# Changing a nanobody against a Bosea TIGR02301 family protein

Target, a TIGR02301 family protein from Bosea (possibly one domain of it): MRLAIVIAFALASPALAQTQTQQNVMTHIARVVALSNKCAALKPNNMILGILMRQHGINLERQPYSDFVVGKGGEYAREIAPLDTAAACAMGRKLYGKAGEKVPDLLRD

Starting nanobody, numbered sequentially along the chain: QVQLVETGGGLVQPGGSLRLSCTASGFPFRFFDTTWYRQAPGKQRELVAVIEGFLGTTNYTDSVRGRFTISRDNTKNMVYLQMNSLKPEDTAVYYCNVGGSDSWGQGTQVTVSS

The two are predicted to dock like this:
């Protein structure tokens, strides 16, 4: 609530705030990859993903970034496991396609 | 720009074993699904085995189930195909492919003959 928000900002150093932003970006990367694994027609947009990673200081070849993506990716892969290919493709286009609701243009046909 | 390298093929007698390896420069196998395919002369490329990237779950085509094992070493960023009880019908060029990539390596020849 309001106190929790104030505590987060009051206790959050610049490094903690940046860490939360990095985690949000990496969560979207993990979801994009999980959807691409289930829908071969959708490819990760490596240009935009590369820009996002550079902007936020994320290096997926290093820890702890690699383990974070694996954790979130596994969580999401379990959530979408019941979807067939057509449903996974539709979800990927809806959330991450050109006009994607979560982050536009992270998945391309 | 995924550069895939398959190794470990060879000539083996029926009932023998081989272990194939797949490496990919700059490619995080732990994120993307990896599939082994094979192609015999004059035939279409067929799926052999899959290991899921995030979950590590494996699956196999029926003709190899119980004889072949796909595995991954995340520390070495390598994927393997252990092939046991080999039969002449397993003779093919074997390819690994990652994340549905359109890029293919040269493959590694497996020949099962007496």
């Amino acid at each position: 609530m309001r106190l929790a928000i104030v505590i987060a900002f009051a206790l959050a150093s610049p490094a903690l705030a940046q860490t939360q932003t990095q985690q949000n970006v990496m969560t979207h990367i993990a979801r994009v990859v999980a959807l691409s694994n289930k829908c071969a027609a959708l490819k990760p947009n490596n240009m935009i993903l590369g820009i996002l990673m550079r902007q936020h200081g994320i290096n997926l070849e290093r820890q702890p970034y690699s383990d974070f993506v694996v954790g979130k990716g596994g969580e999401y892969a379990r959530e979408i496991a019941p979807l067939d290919t057509a449903a996974a493709c539709a979800m990927g286009r809806k959330l991450y396609g050109k006009a994607g609701e979560k982050v536009p243009d992270l998945l391309r046909d | 720009q995924v550069q895939l390298v398959e190794t470990g093929g060879g000539l083996v007698q029926p009932g023998g074993s081989l272990r194939l390896s797949c490496t990919a420069s700059g490619f995080p196998f732990r994120f993307f699904d990896t599939t082994w395919y094979r192609q015999a002369p004059g035939k279409q490329r067929e799926l052999v085995a899959v290991i899921e990237g995030f979950l590590g779950t494996t699956n196999y085509t029926d003709s190899v189930r119980g004889r072949f094992t796909i595995s991954r070493d995340n520390t070495k960023n390598m994927v393997y195909l252990q092939m046991n009880s080999l039969k002449p019908e397993d003779t093919a060029v074997y390819y690994c492919n990652v994340g549905g990539s359109d890029s293919w390596g040269q493959g590694t020849q497996v020949t099962v003959s007496s």

All structures and outcomes here are computed predictions, not measurements, and real binding may differ.

## Variant 1

F32Y and D33F in CDR1, with G100W in CDR3, have a strongly negative predicted effect. Originally, Phe32 rests against target Val33 and Pro44, while Asp33 and Gly100 make backbone hydrogen bonds to target Asn37 and Lys43, respectively. The variant cannot be placed reliably, perhaps because larger side chains crowd this patch.

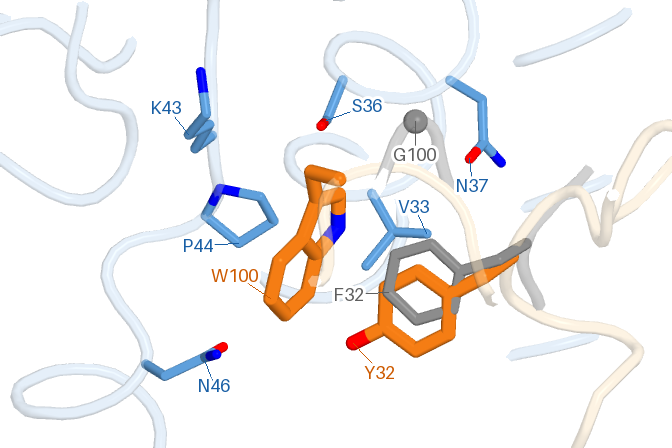
G100W and F32Y near target Val33, Lys43 and Pro44, with old side chains gray, new ones orange and target residues blue. Throughout, dashed lines are the polar contacts of just the one model drawn; the text counts only contacts that most of the models share.

## Variant 2

With R30H in CDR1, L55Y in CDR2 and G100A, the nanobody underperforms in silico. His30 keeps arginine's hydrogen bond to target Ser66 but loses its salt bridge to Asp67 and contact with Val70. Tyr55 trades target Ala77 for Val70, and Ala100 touches target Ala40 instead of bonding to Lys43. The lost polar contacts may outweigh the new packing.

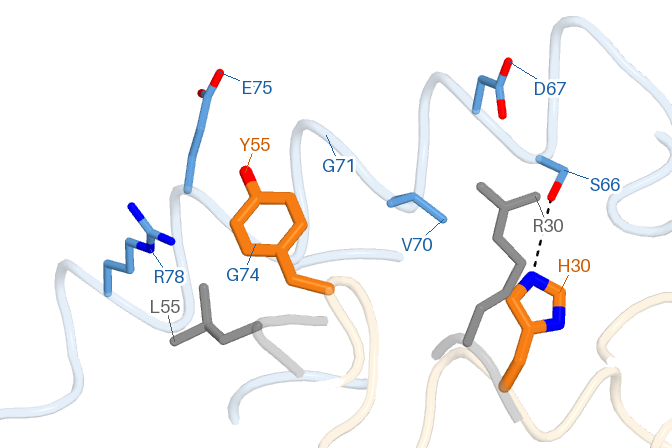
L55Y and R30H near target Ser66, Asp67, Val70 and Arg78.

## Variant 3

Pairing F31S in CDR1 with L55F underperforms by a wide margin in silico. No dependable pose emerges. Phe31 had covered target Leu60, Val69 and Val70, a hydrophobic patch that small, polar serine probably suits poorly, though L55F may contribute.

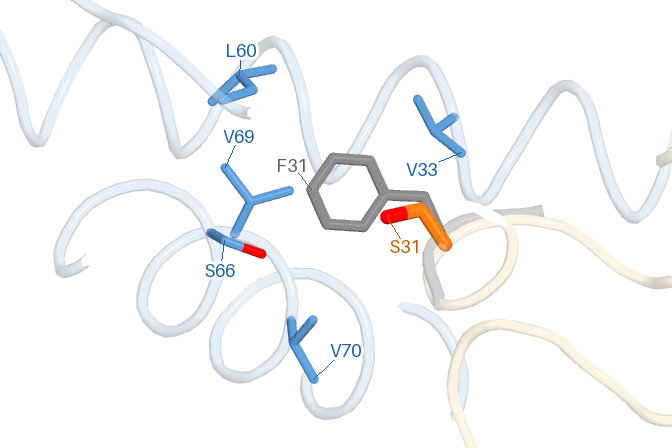
F31S, overlaid on the earlier pose, near target Leu60, Val69 and Val70.

## Variant 4

For F32W with G99N in CDR3, the predicted effect is positive. Tryptophan's larger ring keeps target Val33 and Pro44 and also reaches Ser36. Asn99 hydrogen-bonds to the backbone of target Asn37, where glycine had no lasting contact. Either gain could be responsible, and both changes enter the running best.

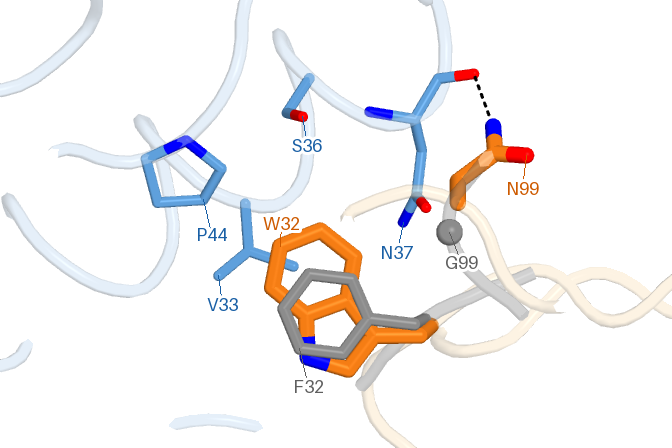
F32W and G99N beside target Val33, Ser36, Asn37 and Pro44.

## Variant 5

D33G and L55G together are strongly negative in prediction. They remove side chains lying against target Asn37 and against Gly74, Ala77 and Arg78, respectively, and the pose becomes uncertain. Glycine may also loosen both loops.

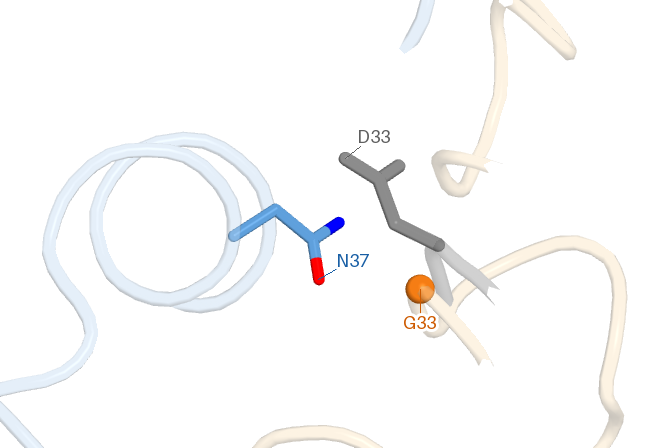
D33G beside target Asn37.

## Variant 6

The variant carrying L55I and N99D greatly underperforms in silico. It has no trustworthy pose, so contacts cannot explain the result. Possibly aspartate's charge is unwelcome near the backbone of target Asn37, or isoleucine's branching fits poorly against the helix.

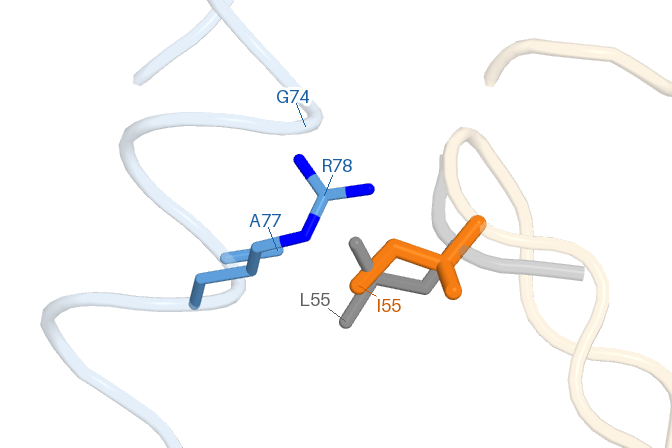
L55I near target Gly74, Ala77 and Arg78.

## Variant 7

F54Y and L55Y, both in CDR2, give a large negative predicted effect. Yet Tyr54 keeps its hydrophobic neighbors and hydrogen-bonds to the backbone of target Ala30, while Tyr55 bonds to target Arg78 and loses Ala77. The contacts do not explain so large a drop, although burying a hydroxyl may be costly.

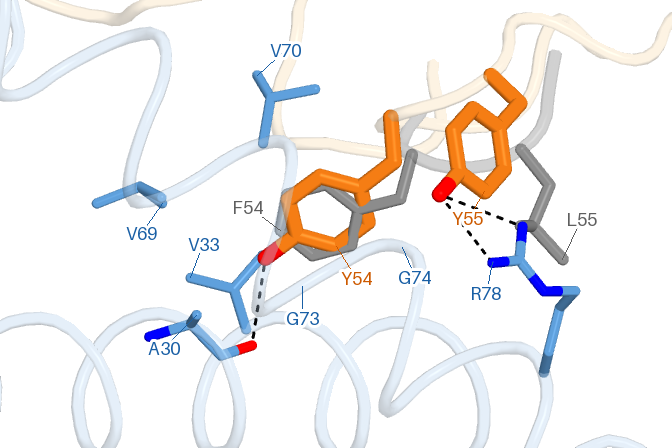
F54Y and L55Y among target Ala30, Val33, Val70 and Arg78.

## Variant 8

Combining G26N and F31I in CDR1 underperforms in silico. Ile31 keeps the backbone bond to target Asn37 but touches Val33 in place of Leu60, Ser66, Val69 and Val70. Asn26 finds no stable partner, and Arg30 loses its bond to target Ser66. Isoleucine seems unable to span the patch as the ring does.

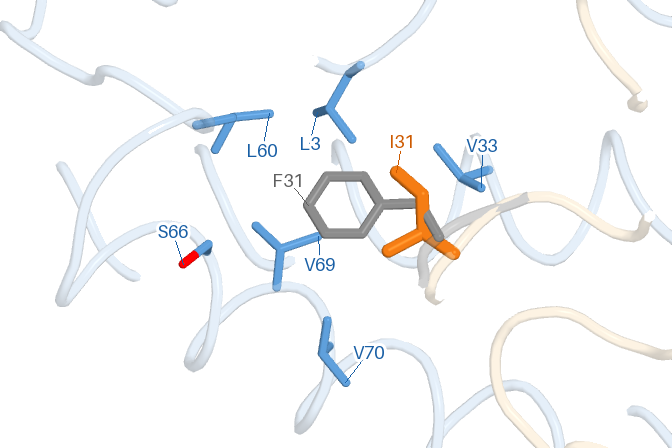
F31I near target Val33, Leu60, Val69 and Val70.

## Variant 9

The predicted effect of G26E, F54L and N99S is negative. Leu54 holds target Val33, Ala34 and Gly73 but gives up Val69 and Val70. Ser99 still bonds to target Asn37, and Glu26 engages nothing consistently, so reduced hydrophobic coverage is a plausible cause.

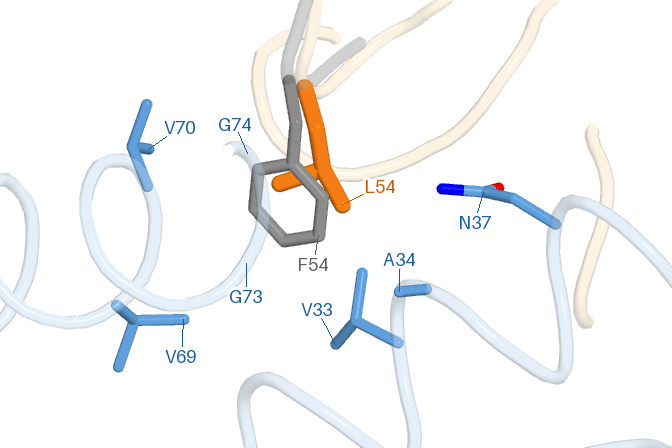
F54L near target Val33, Ala34, Val69 and Val70.

## Variant 10

With P28M in CDR1 and N99K, the nanobody outperforms the running best in silico. Met28 reaches target Glu61, whereas proline had no regular partner, and Lys99 preserves the bond to the backbone of target Asn37. The added packing may help, but the contributions cannot be separated. Both changes carry forward.

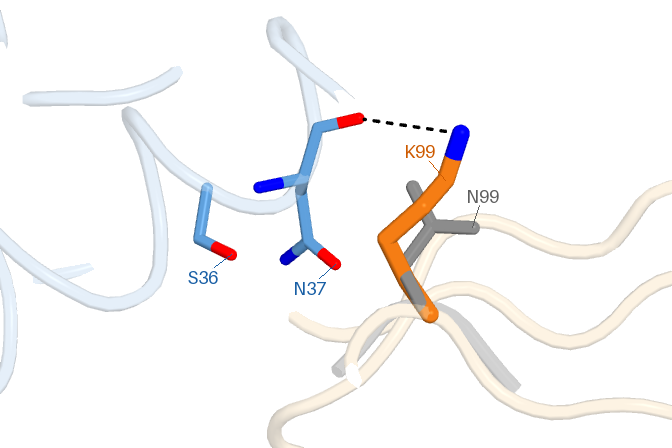
N99K beside target Ser36 and Asn37.

## Variant 11

D33E plus F54L underperforms heavily in silico. Glu33 retains the backbone bond to target Asn37 but stops nestling against it, and Leu54 loses target Ala30, Val69 and Val70. New bonds from Lys99 to the target backbone at Ser36, Cys39 and Ala40 apparently cannot compensate.

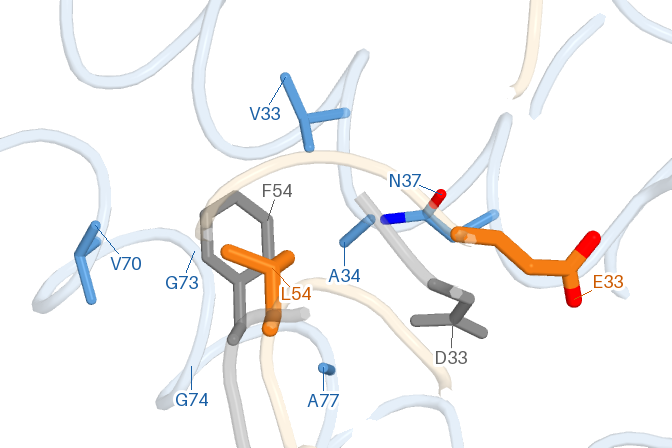
F54L and D33E near target Val33, Asn37 and Val70.

## Variant 12

R30S and L55I have a sharply negative predicted effect. Ser30 only grazes target Val70, losing both the Ser66 hydrogen bond and the Asp67 salt bridge, while Ile55 loses target Gly74. Serine is probably too short to stand in for arginine.

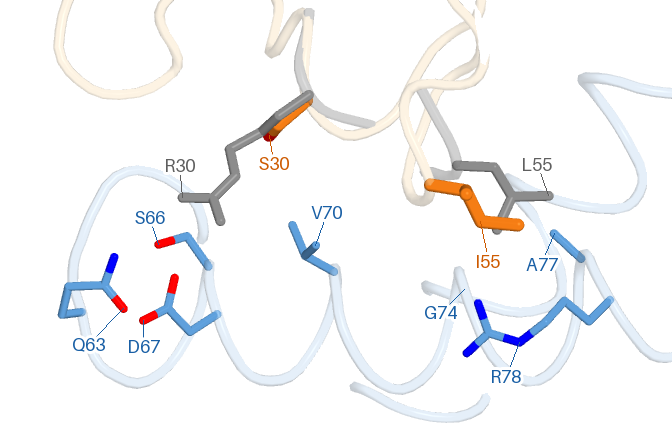
L55I and R30S near target Ser66, Asp67, Gly74 and Arg78.

## Variant 13

Introducing R30Y and L55G leaves the design far behind in silico. Its placement is unreliable, plausibly because it lacks both the charge facing target Asp67 and the leucine covering target Gly74, Ala77 and Arg78.

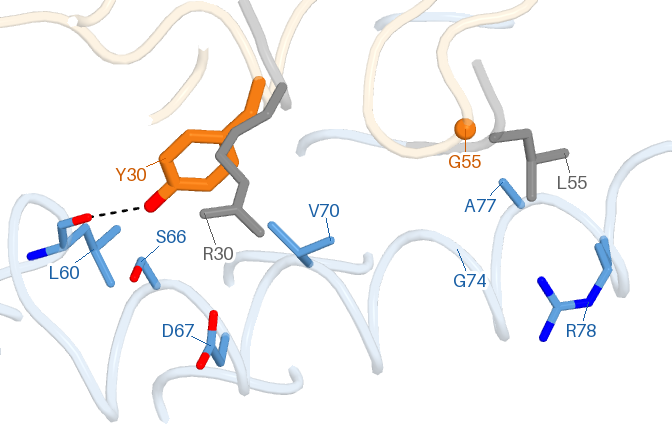
R30Y and L55G near target Asp67, Val70 and Ala77.

## Variant 14

For D33Y with F54H, the predicted effect is strongly negative. No clear binding arrangement is predicted. Tyrosine may crowd target Asn37, and the more polar histidine may be a poor match for the target valines around Phe54.

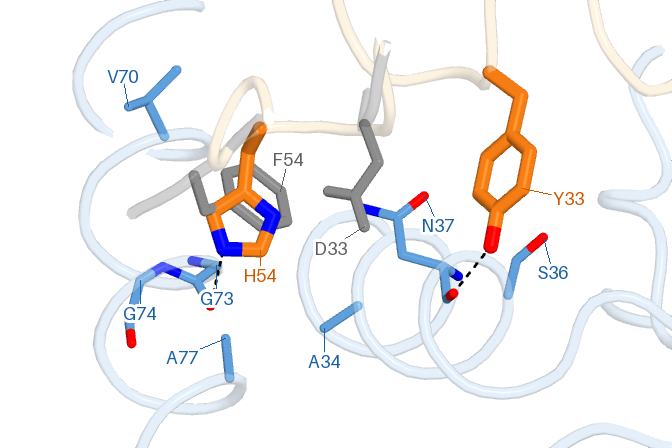
F54H and D33Y near target Ala34, Asn37 and Val70.

## Variant 15

M28P, D33N and K99V together underperform in silico. Pro28 drops the contact with target Glu61, and valine's nonpolar side chain cannot bond to the backbone of target Asn37. Asn33 adds a hydrogen bond to that same residue, which seems insufficient to offset the losses.

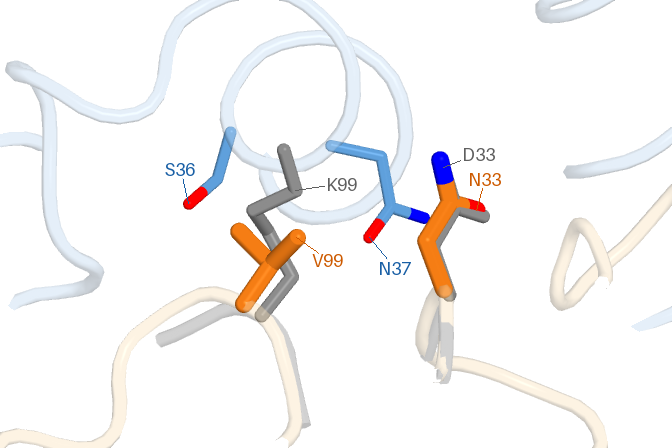
K99V and D33N beside target Ser36 and Asn37.

## Variant 16

W32F and K99G restore starting residues, with a negative predicted effect. Phe32 no longer reaches target Ser36, and Gly99 merely brushes target Asn37. Arg30 also loses target Asp67 and Val70, suggesting that the disturbance spreads along CDR1.

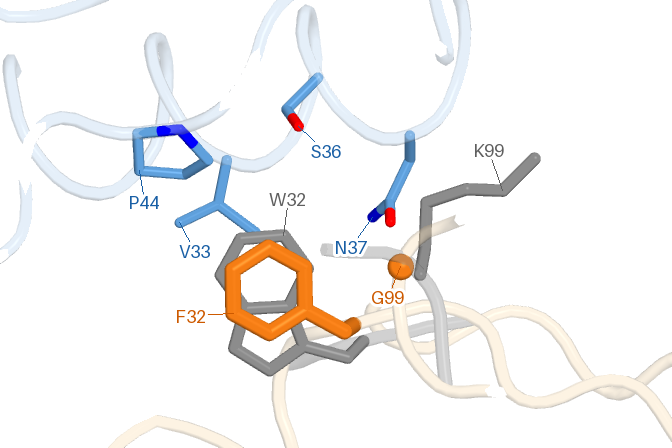
W32F and K99G near target Val33, Ser36, Asn37 and Pro44.

## Variant 17

R30K with K99S is about neutral in silico, and the running best stays. Lys30 keeps target Ser66 and Val70 without the salt bridge. Ser99 touches target Asn37 without bonding, while binder Asp33 gains a bond to it. Neither lost interaction appears indispensable, though gains may mask losses.

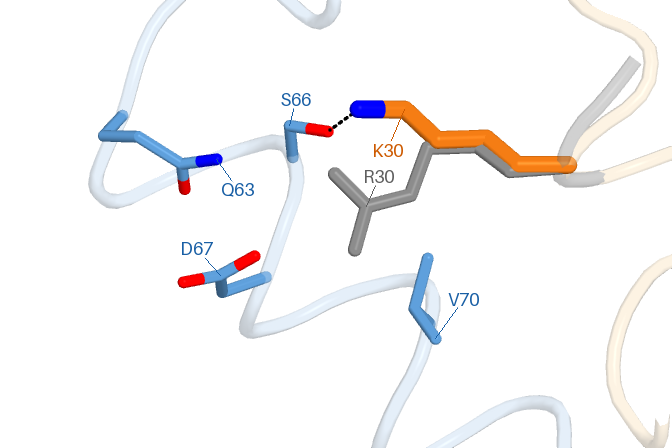
R30K near target Ser66, Asp67 and Val70.

## Variant 18

The combination of R30A, F31L and L55S underperforms severely in silico. Ala30 scarcely reaches target Val70, Leu31 loses target Leu60, and Ser55 has no persistent contact. Shrinking these side chains together probably leaves too much target surface uncovered.

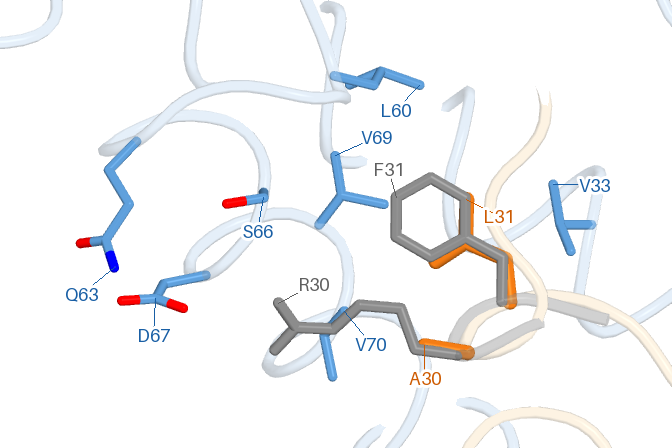
F31L and R30A near target Leu60, Asp67 and Val70.

## Variant 19

D33N, with E52D in CDR2 and S101N in CDR3, has a positive predicted effect, and all are kept. Asn33, whose amide can both donate and accept, gains hydrogen bonds to target Asn37, including its backbone. Asp52 only skims that residue, and Asn101 has no settled contact. Phe31 and Phe54 cover more of the target, while Met28, Arg30 and Trp32 lose target Glu61, Ser66 and Ser36, respectively. Asn33 is a plausible contributor, but its presence in variant 15 suggests that context matters.

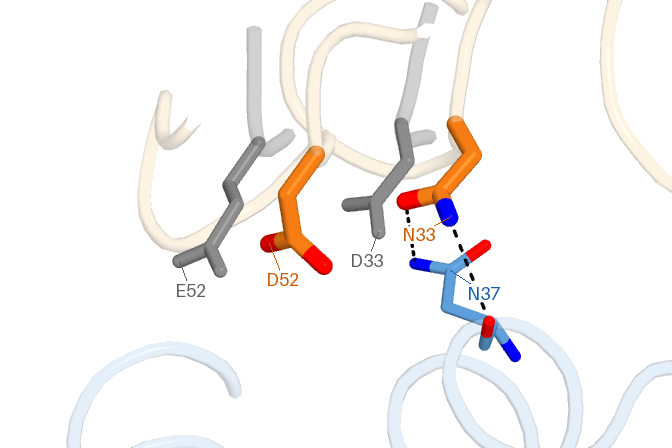
D33N and E52D beside target Asn37.

## What the predictions favor

Variant 19 is the overall best and far outperforms the start in silico. It carries P28M, F32W, D33N, E52D, G99K and S101N.

Final sequence: QVQLVETGGGLVQPGGSLRLSCTASGFMFRFWNTTWYRQAPGKQRELVAVIDGFLGTTNYTDSVRGRFTISRDNTKNMVYLQMNSLKPEDTAVYYCNVKGNDSWGQGTQVTVSS

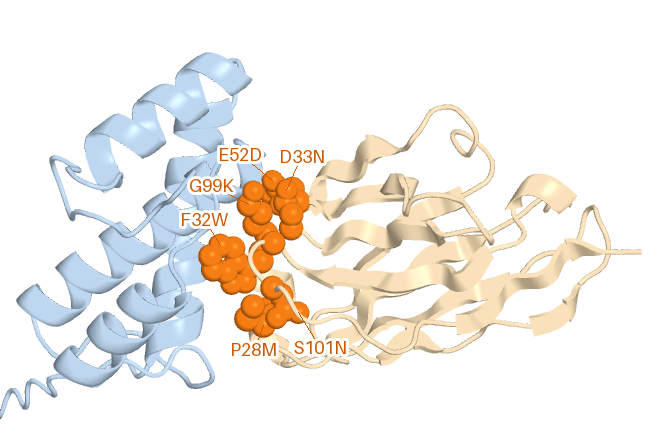
The final complex, with the target pale blue, the binder pale orange and side chains that differ from the start as orange spheres.

Because changes always come in groups, preferences at single positions are inferences. The predictions favor an aromatic core: Phe31 on target Leu60, Val69 and Val70, Trp32 on target Val33 and Pro44, and Phe54 spanning the helices that bear target Val33 and Val70. Beside this core, they favor Leu55 near target Ala77 and a long, positive side chain, arginine or lysine, at binder position 30.

Around target Asn37, they favor hydrogen bonding. In the final design, compact Asn33 engages that residue, Lys99 bonds to the target backbone at Ser36, Cys39, Ala40 and Leu42, Gly100 makes a backbone bond to target Asn46, and Asp102 pairs with target Lys43.

The predictions argue against smaller or more polar replacements for binder Phe31 and Phe54, replacing Leu55 or Gly100, short side chains at position 30, and glycine or bulky residues at position 33. Extra hydrogen bonds do not appear to make up for disturbing the hydrophobic core.